# Fitting a minibinder to PyrR

The starting design is a 75-residue minibinder that lays a four-stranded sheet against the bacterial bifunctional protein PyrR.

Target sequence: MELTFKTQLLDEQAVRRALTRIAHEIVEKNKGIEDIVLIGIKTRGIHLAERLGERINAIEGTRVPVGSIDITLYRDDLKEKAEQPQIHGHEIPVSIKDKKVILVDDVLYTGRTVRAALDALIDLGRPKQIQLAVLIDRGHRELPIRPDYVGKNVPTSQTEVVAVQVKEIDGEDKVVLLERA

Starting binder sequence: DDDYYYVISYHEPGYDEDGNFYVLFKYELYRKDSETPVMIEEPYLYLRDKDGNPMDSYYVLYYDENGNLIDEEER

Modelled complex:
Amino acid sequence: MELTFKTQLLDEQAVRRALTRIAHEIVEKNKGIEDIVLIGIKTRGIHLAERLGERINAIEGTRVPVGSIDITLYRDDLKEKAEQPQIHGHEIPVSIKDKKVILVDDVLYTGRTVRAALDALIDLGRPKQIQLAVLIDRGHRELPIRPDYVGKNVPTSQTEVVAVQVKEIDGEDKVVLLERA
Amino acid sequence: DDDYYYVISYHEPGYDEDGNFYVLFKYELYRKDSETPVMIEEPYLYLRDKDGNPMDSYYVLYYDENGNLIDEEER
């Protein structure tokens, strides 16, 4: 399957501004950072979560814990079937019991990755609250999941793919829209 | 100019009558000039069946501002 560039959705500055805005929204909606834990969904969600944590720490002057969950597709060797996410592991520096957990991912699509992350979190403990932050919501939800924080809503067609790039992995920060050839 | 917004609440996991494990969410739809929600969505997102196997189902209950059930959705 070949993907061809269609357009750029966010440049580096727009990504920075979106993350800064989301960081302020997190602090405002939660009335501070008491009991907040950020948990990035690998791969790119962990880097976005770390950046959000840094911004929140700068706003509030104290450190917010940041962790990660690794969701791996269970049946990625099946070419024409939907992939089902599977939990591969996690690194979470504090107990999530009675915490406000904020899951962070790069793109919200069907919601199945978030569902897998919820399953992993509930096994670890009973949070007081779970919130969701995504840089892009591309639509096509198959589960009743709504994000609390969104960088940009980008309605897409079935043949379009949103790709988020981060400096830590891709050498640059941007968001592009691709088309299946 | 959007006059409506959602407030998203998390809630705790639970078990239904058949032992299936779910997470219940609560999404409150507000109009900007109101202090009470105009509609409430309560999704039940099923994660595991009674034997611990993954599930791929949900249902959503919709309530009006007076707490009356006005719709439901199932998958």
């Amino acid at each position: 399957m070949e993907l061809t560039f269609k357009t750029q959705l966010l440049d580096e500055q727009a990504v920075r501004r979106a993350l800064t805005r989301i960081a302020h929204e997190i602090v405002e909606k939660n009335k501070g950072i008491e009991d907040i834990v950020l948990i990035g969904i690998k791969t790119r969600g962990i880097h976005l979560a770390e950046r959000l944590g840094e911004r929140i720490n700068a706003i509030e002057g104290t450190r917010v814990p940041v962790g990660s969950i690794d969701i791996t597709l269970y049946r990625d060797d099946l070419k024409e079937k939907a992939e089902q996410p599977q939990i591969h592991g996690h690194e979470i520096p504090v107990s999530i019991k009675d915490k406000k957990v904020i899951l962070v991912d790069d793109v919200l699509y069907t919601g199945r990755t978030v569902r897998a992350a919820l399953d992993a979190l509930i096994d670890l403990g009973r949070p007081k609250q779970i919130q969701l932050a995504v840089l892009i919501d591309r639509g096509h939800r198959e589960l009743p999941i709504r994000p609390d924080y969104v960088g940009k809503n980008v309605p897409t067609s079935q043949t379009e793919v949103v790709a988020v790039q981060v400096k830590e992995i891709d050498g640059e920060d941007k968001v592009v829209l691709l088309e299946r050839a | 100019d959007d006059d409506y917004y959602y407030v998203i609440s998390y809630h705790e996991p639970g078990y239904d009558e058949d032992g299936n494990f779910y997470v219940l969410f609560k999404y409150e739809l507000y109009r900007k000039d109101s202090e009470t929600p105009v509609m409430i969505e309560e999704p039940y997102l099923y994660l595991r069946d009674k034997d611990g196997n993954p599930m791929d189902s949900y249902y959503v209950l919709y309530y009006d501002e007076n707490g009356n059930l006005i719709d439901e959705e199932e998958r």

The sheet covers two nonpolar patches on PyrR, one formed by Leu118, Ile122 and Ile130, the other by Leu143, Pro144 and Ile145. Around them, the binder forms salt bridges with target residues including Asp119, Asp123, Arg126 and Arg146. Every structure and outcome here is a prediction, with no experiment behind it. Each round alters the binder and is compared with the incumbent, the best design so far.

## Y10A+E12D+Y27I+E41V

Is the Y10A+E12D+Y27I+E41V variant predicted to bind PyrR more strongly? No, far more weakly, and it cannot be placed reliably. In the incumbent, Tyr10 rests on target Ile130, Glu12 pairs with target Arg126, and Tyr27 and Glu41 hold target Arg146. Disturbing all of these together probably costs too much.

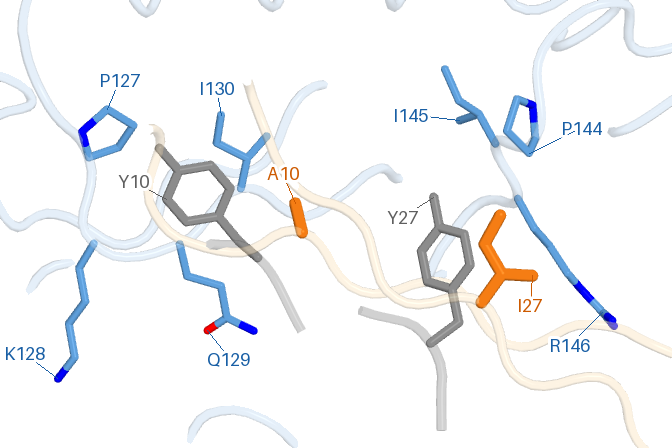
Y10A and Y27I near target Ile130 and Arg146, with old side chains gray, new ones orange and target residues blue. Only one of the repeated predictions is pictured each time, with dashes for its possible hydrogen bonds; the description keeps to bonds found in a majority of the models.

## I8K+P54W+M55W+Y58L

Does I8K+P54W+M55W+Y58L undermine what the incumbent does well? Yes, predicted binding weakens, and the pose becomes uncertain. Binder Ile8 lies against target Arg146, which might repel a lysine, while binder Tyr58 covers target Leu143 and Pro144. The bulky loop tryptophans could also contribute.

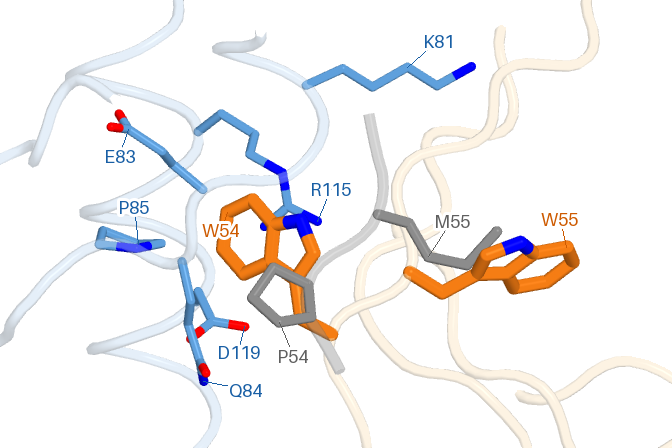
P54W and M55W near target Gln84 and Arg115.

## H11F

What happens to affinity when H11F is introduced? Predicted affinity rises, and this variant becomes the incumbent. Binder His11 has no stable partner, whereas phenylalanine nestles against target Ile122, Pro127, Gln129 and Ile130. A nonpolar ring probably suits this largely greasy surface better than a polar one.

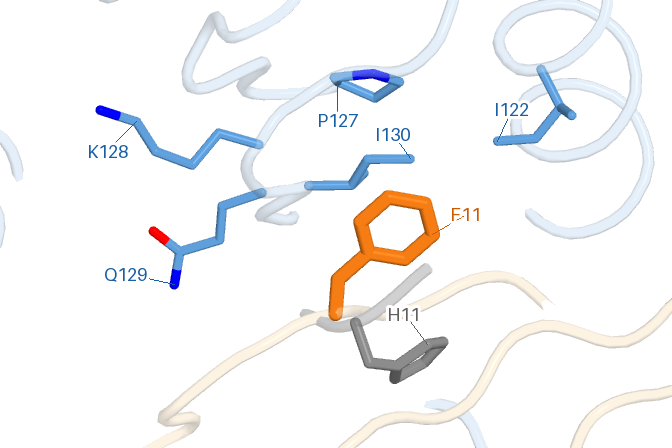
H11F beside target Ile122, Pro127, Gln129 and Ile130.

## Y27W

How would binding shift if the binder took on Y27W? It is expected to weaken. Binder Tyr27 leans on target Arg146 and hydrogen-bonds to its backbone. Tryptophan spreads over target Pro144, Ile145 and Arg146 but loses that bond, and binder Val60 leaves target Pro144. The larger ring apparently cannot make up for the missing hydroxyl.

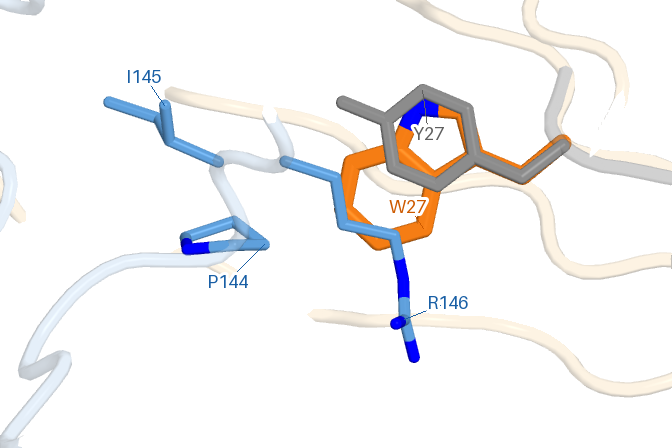
Y27W beside target Pro144, Ile145 and Arg146.

## P43W+D56Y

Suppose the incumbent acquires P43W+D56Y: which way does binding move? Sharply downward, by prediction, with no dependable pose. Binder Pro43 sits against target Pro144, where tryptophan may be too large. Binder Asp56 only grazes target Arg112 and Leu143, though its replacement may matter too.

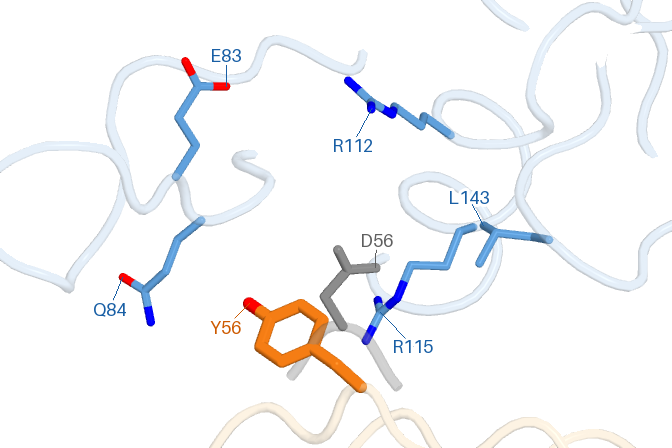
D56Y near target Arg112, Arg115 and Leu143.

## F11Y+F21H+Y46W+R48M

Is F11Y+F21H+Y46W+R48M predicted to tighten binding? No, binding appears far weaker, and the placement is unresolved. Binder Phe11 and Phe21, both touching target Ile122, become more polar, and methionine cannot reproduce binder Arg48's salt bridges to target Asp119 and Asp123. Either change could hurt.

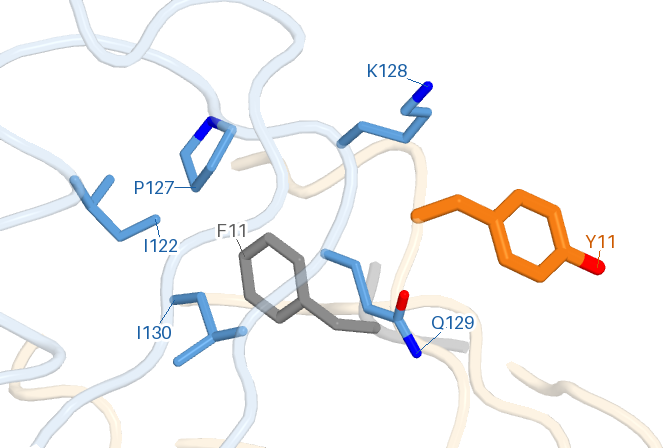
F11Y, overlaid on the earlier design's pose, near target Ile122, Pro127 and Ile130.

## F11Y+E41L+P43L+R48V

Does F11Y+E41L+P43L+R48V erode the incumbent's hold? Yes, predicted binding drops steeply, leaving no trustworthy pose. The binder gives up both Glu41's pairing with target Arg146 and Arg48's with the target aspartates. Lost charge complementarity is plausible, but no substitution is tested alone.

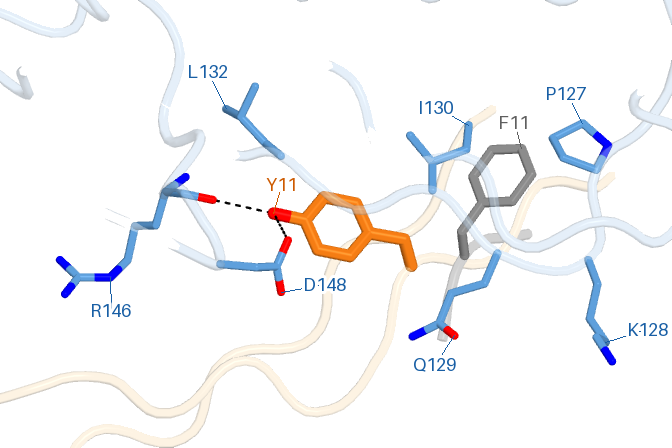
F11Y near target Pro127, Gln129 and Ile130.

## Y6F+E41D+L45F+Y58E

What becomes of affinity with Y6F+E41D+L45F+Y58E? Computed affinity falls a long way, and no clear arrangement emerges. Binder Tyr6 loses its hydroxyl and Glu41 is shortened, perhaps loosening both bonds to target Arg146. Meanwhile, extra bulk and a charge arrive at binder positions facing target Leu143, Pro144 and Ile145.

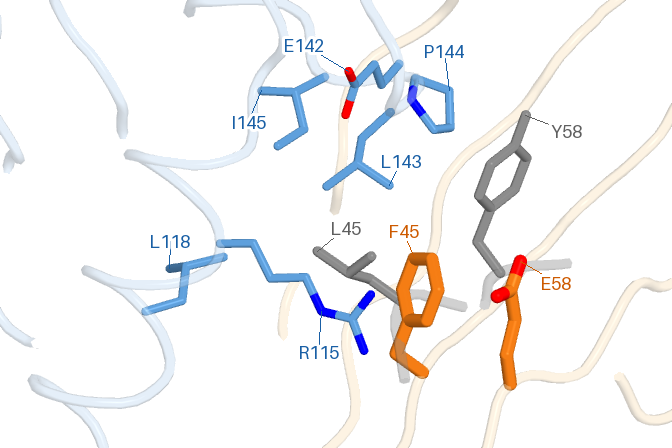
L45F and Y58E near target Leu143, Pro144 and Ile145.

## Y6Q+P43L

How would binding respond to Y6Q+P43L? It is predicted to strengthen, and both substitutions are carried forward. Binder Leu43 keeps proline's contact with target Pro144 and adds target Ile145. Binder Gln6 abandons tyrosine's hold on target Arg146 and merely brushes target Lys29.

Nearby, new hydrogen bonds join binder Val7 to target Lys29, and binder Ser9 to target Gln129 and Asp148, though a few packing contacts lapse. The gain could come from fuller nonpolar coverage, a reseated first strand, or both.

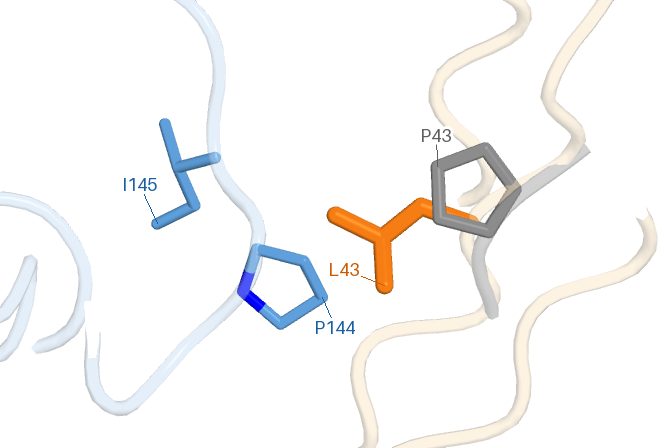
P43L beside target Pro144 and Ile145.

## L29Y+L47F+M55W+Y58R

If the incumbent takes L29Y+L47F+M55W+Y58R, where does binding go? Far downward in the prediction, without a settled pose. Binder Leu29 touches target Arg146, and binder Leu47 and Met55 engage target Arg115; all grow bulkier. Arginine also brings charge toward nonpolar target Leu143 and Pro144. These effects cannot be separated here.

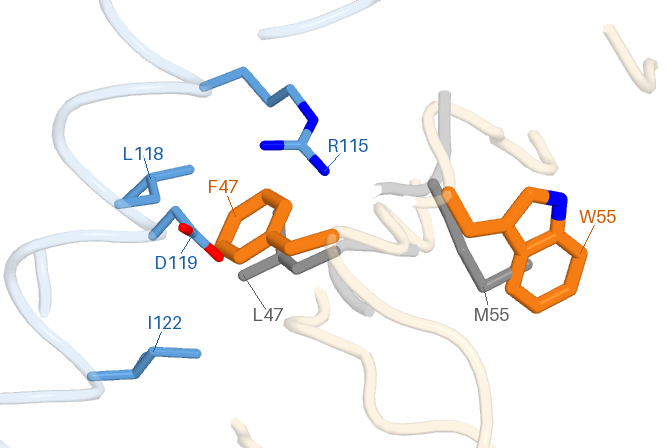
L47F and M55W, overlaid on the earlier design's pose, near target Arg115 and Ile122.

## L45K

Is the L45K variant predicted to bind more strongly? No, much more weakly, and its position on PyrR is uncertain. Binder Leu45 fits against target Leu143 and Ile145. Lysine there would probably have to shed water with no opposite charge to compensate.

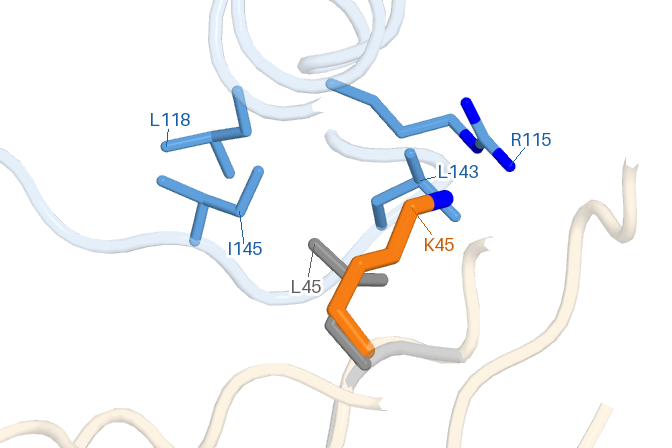
L45K, overlaid on the earlier design's pose, near target Leu143 and Ile145.

## P13W+Y58K

Does P13W+Y58K undercut the incumbent? Yes, modelled binding is far poorer, with no reliable complex. Tryptophan may crowd target Arg126, where binder Pro13 rests. Lysine also replaces the ring covering target Leu143 and Pro144. Each charge tried at binder position 58 accompanies a large loss, though always alongside other substitutions.

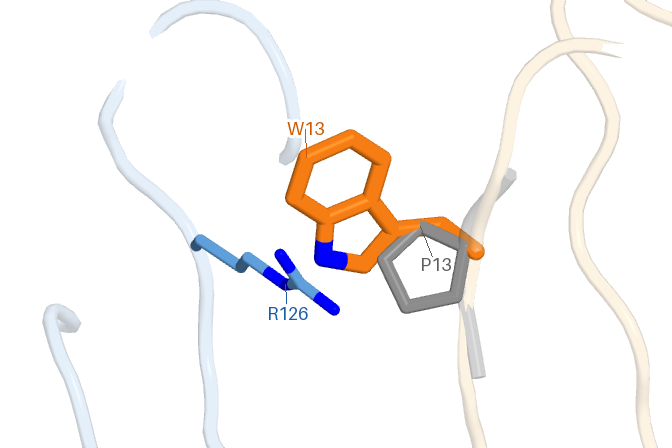
P13W, overlaid on the earlier design's pose, near target Arg126.

## D2K+L47Y+R48Q+D56H

What happens to affinity under D2K+L47Y+R48Q+D56H? Predicted affinity plunges, and the pose is undetermined. Binder Asp2 has no lasting contact, but binder Arg48 pairs with target Asp119 and Asp123, and binder Asp56 with target Arg112. Losing those bridges may hurt, as may the tyrosine replacing leucine beside target Ile122.

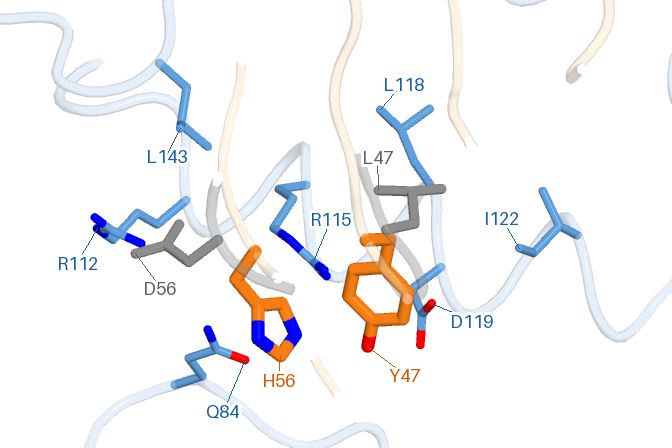
L47Y and D56H, overlaid on the earlier design's pose, near target Arg112, Arg115 and Ile122.

## M55T

How would binding shift with M55T? It is predicted to stay about level, so the incumbent keeps Met55. Both residues hydrogen-bond to target Arg115 through the binder's backbone, which probably explains why this side-chain swap matters little.

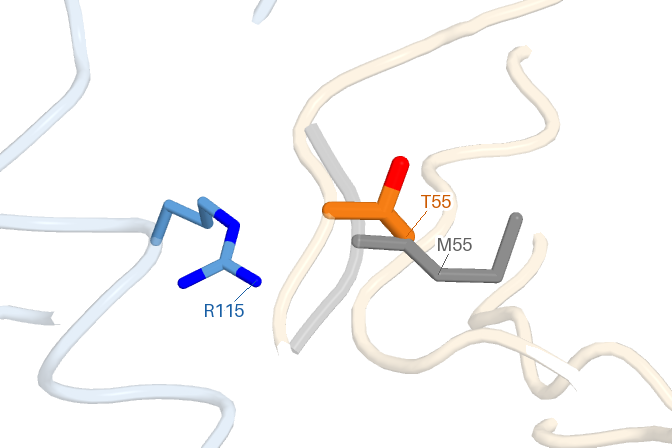
M55T beside target Arg115.

## F25V

Imagine the incumbent with F25V: which direction does binding take? The computed direction is steeply downward. Binder Phe25 spans target Leu118 and Ile130, while valine holds neither. The binder's first strand also loses backbone hydrogen bonds to target Lys29 and Gln129, suggesting that the ring helps seat the wider sheet.

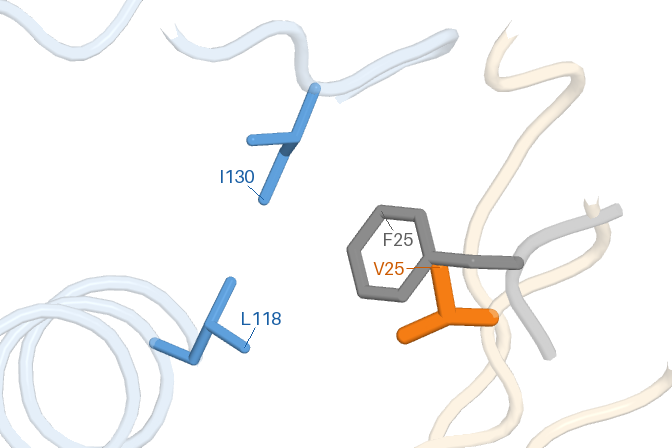
F25V near target Leu118 and Ile130.

## P13I+L24Y+L47F+Y58W

Is P13I+L24Y+L47F+Y58W predicted to strengthen binding? Yes, and the whole set enters the incumbent. Binder Phe47 loses leucine's backbone bond to target Arg115 but extends its packing from target Arg115 and Ile122 to Leu118 and Asp119. Binder Trp58 still covers target Leu143 and Pro144, binder Ile13 still meets target Arg126, and binder position 24 remains without a partner.

Broader packing may outweigh the lost polar contacts, including binder Asp56's bridge to target Arg112. Notice that L47F also belongs to an earlier losing set, so a group's result cannot be assigned to one member.

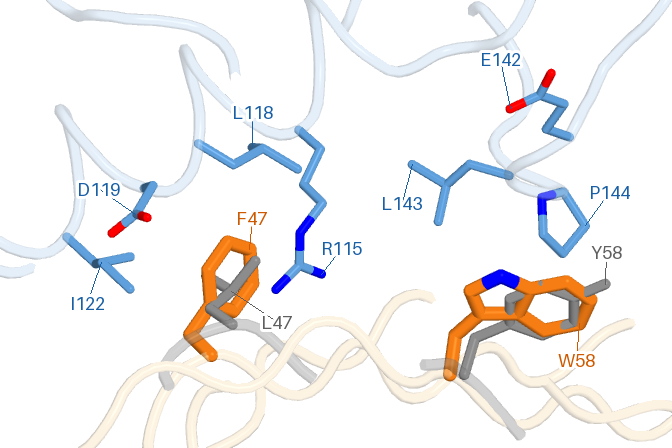
L47F and Y58W beside target Arg115, Leu118, Ile122, Leu143 and Pro144.

## I13E

Does I13E undermine the incumbent's fit? No, predicted binding keeps pace, and Ile13 stays. Glutamate preserves the packing against target Arg126 and adds a salt bridge, whose benefit may be offset by pulling the charges away from water.

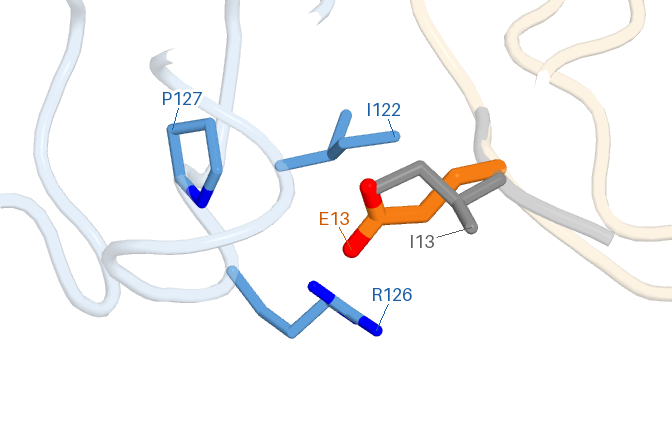
I13E near target Ile122, Arg126 and Pro127.

## What PyrR wants from a binder

The best design carries Y6Q+H11F+P13I+L24Y+P43L+L47F+Y58W and is predicted to bind far better than the start, with a confidently modelled interface.

Final binder sequence: DDDYYQVISYFEIGYDEDGNFYVYFKYELYRKDSETPVMIEELYLYFRDKDGNPMDSWYVLYYDENGNLIDEEER

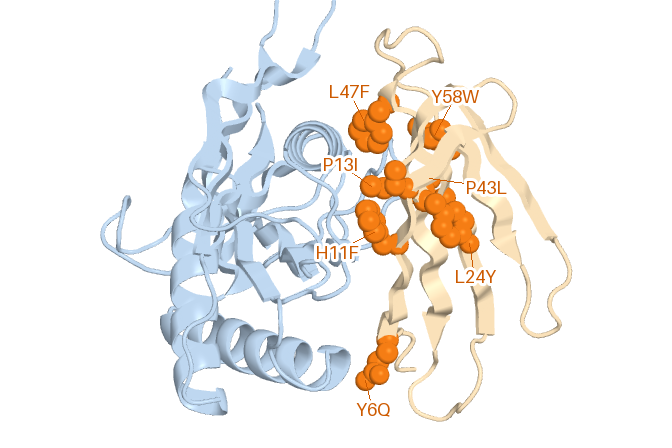
The final complex, with PyrR pale blue, the binder pale orange and side chains that differ from the start as orange spheres.

The predictions favor generous nonpolar coverage of both patches. Binder phenylalanines 11, 21, 25 and 47 cover the region around target Leu118, Ile122 and Ile130, while binder Leu43, Leu45, Trp58 and Val60 cover target Leu143 to Ile145. Single substitutions support Phe11, Phe25 and Leu45 most directly.

They also favor keeping the binder's polar partners: Tyr27 for the backbone of target Arg146 and, on evidence from combined substitutions only, acidic Glu41 for that arginine's charge and basic Arg48 for target Asp119 and Asp123. Binder positions 13 and 55 tolerate some variation. They argue against shrinking binder Phe25, swapping Tyr27 for tryptophan, or placing a charge at position 45 and probably at 58.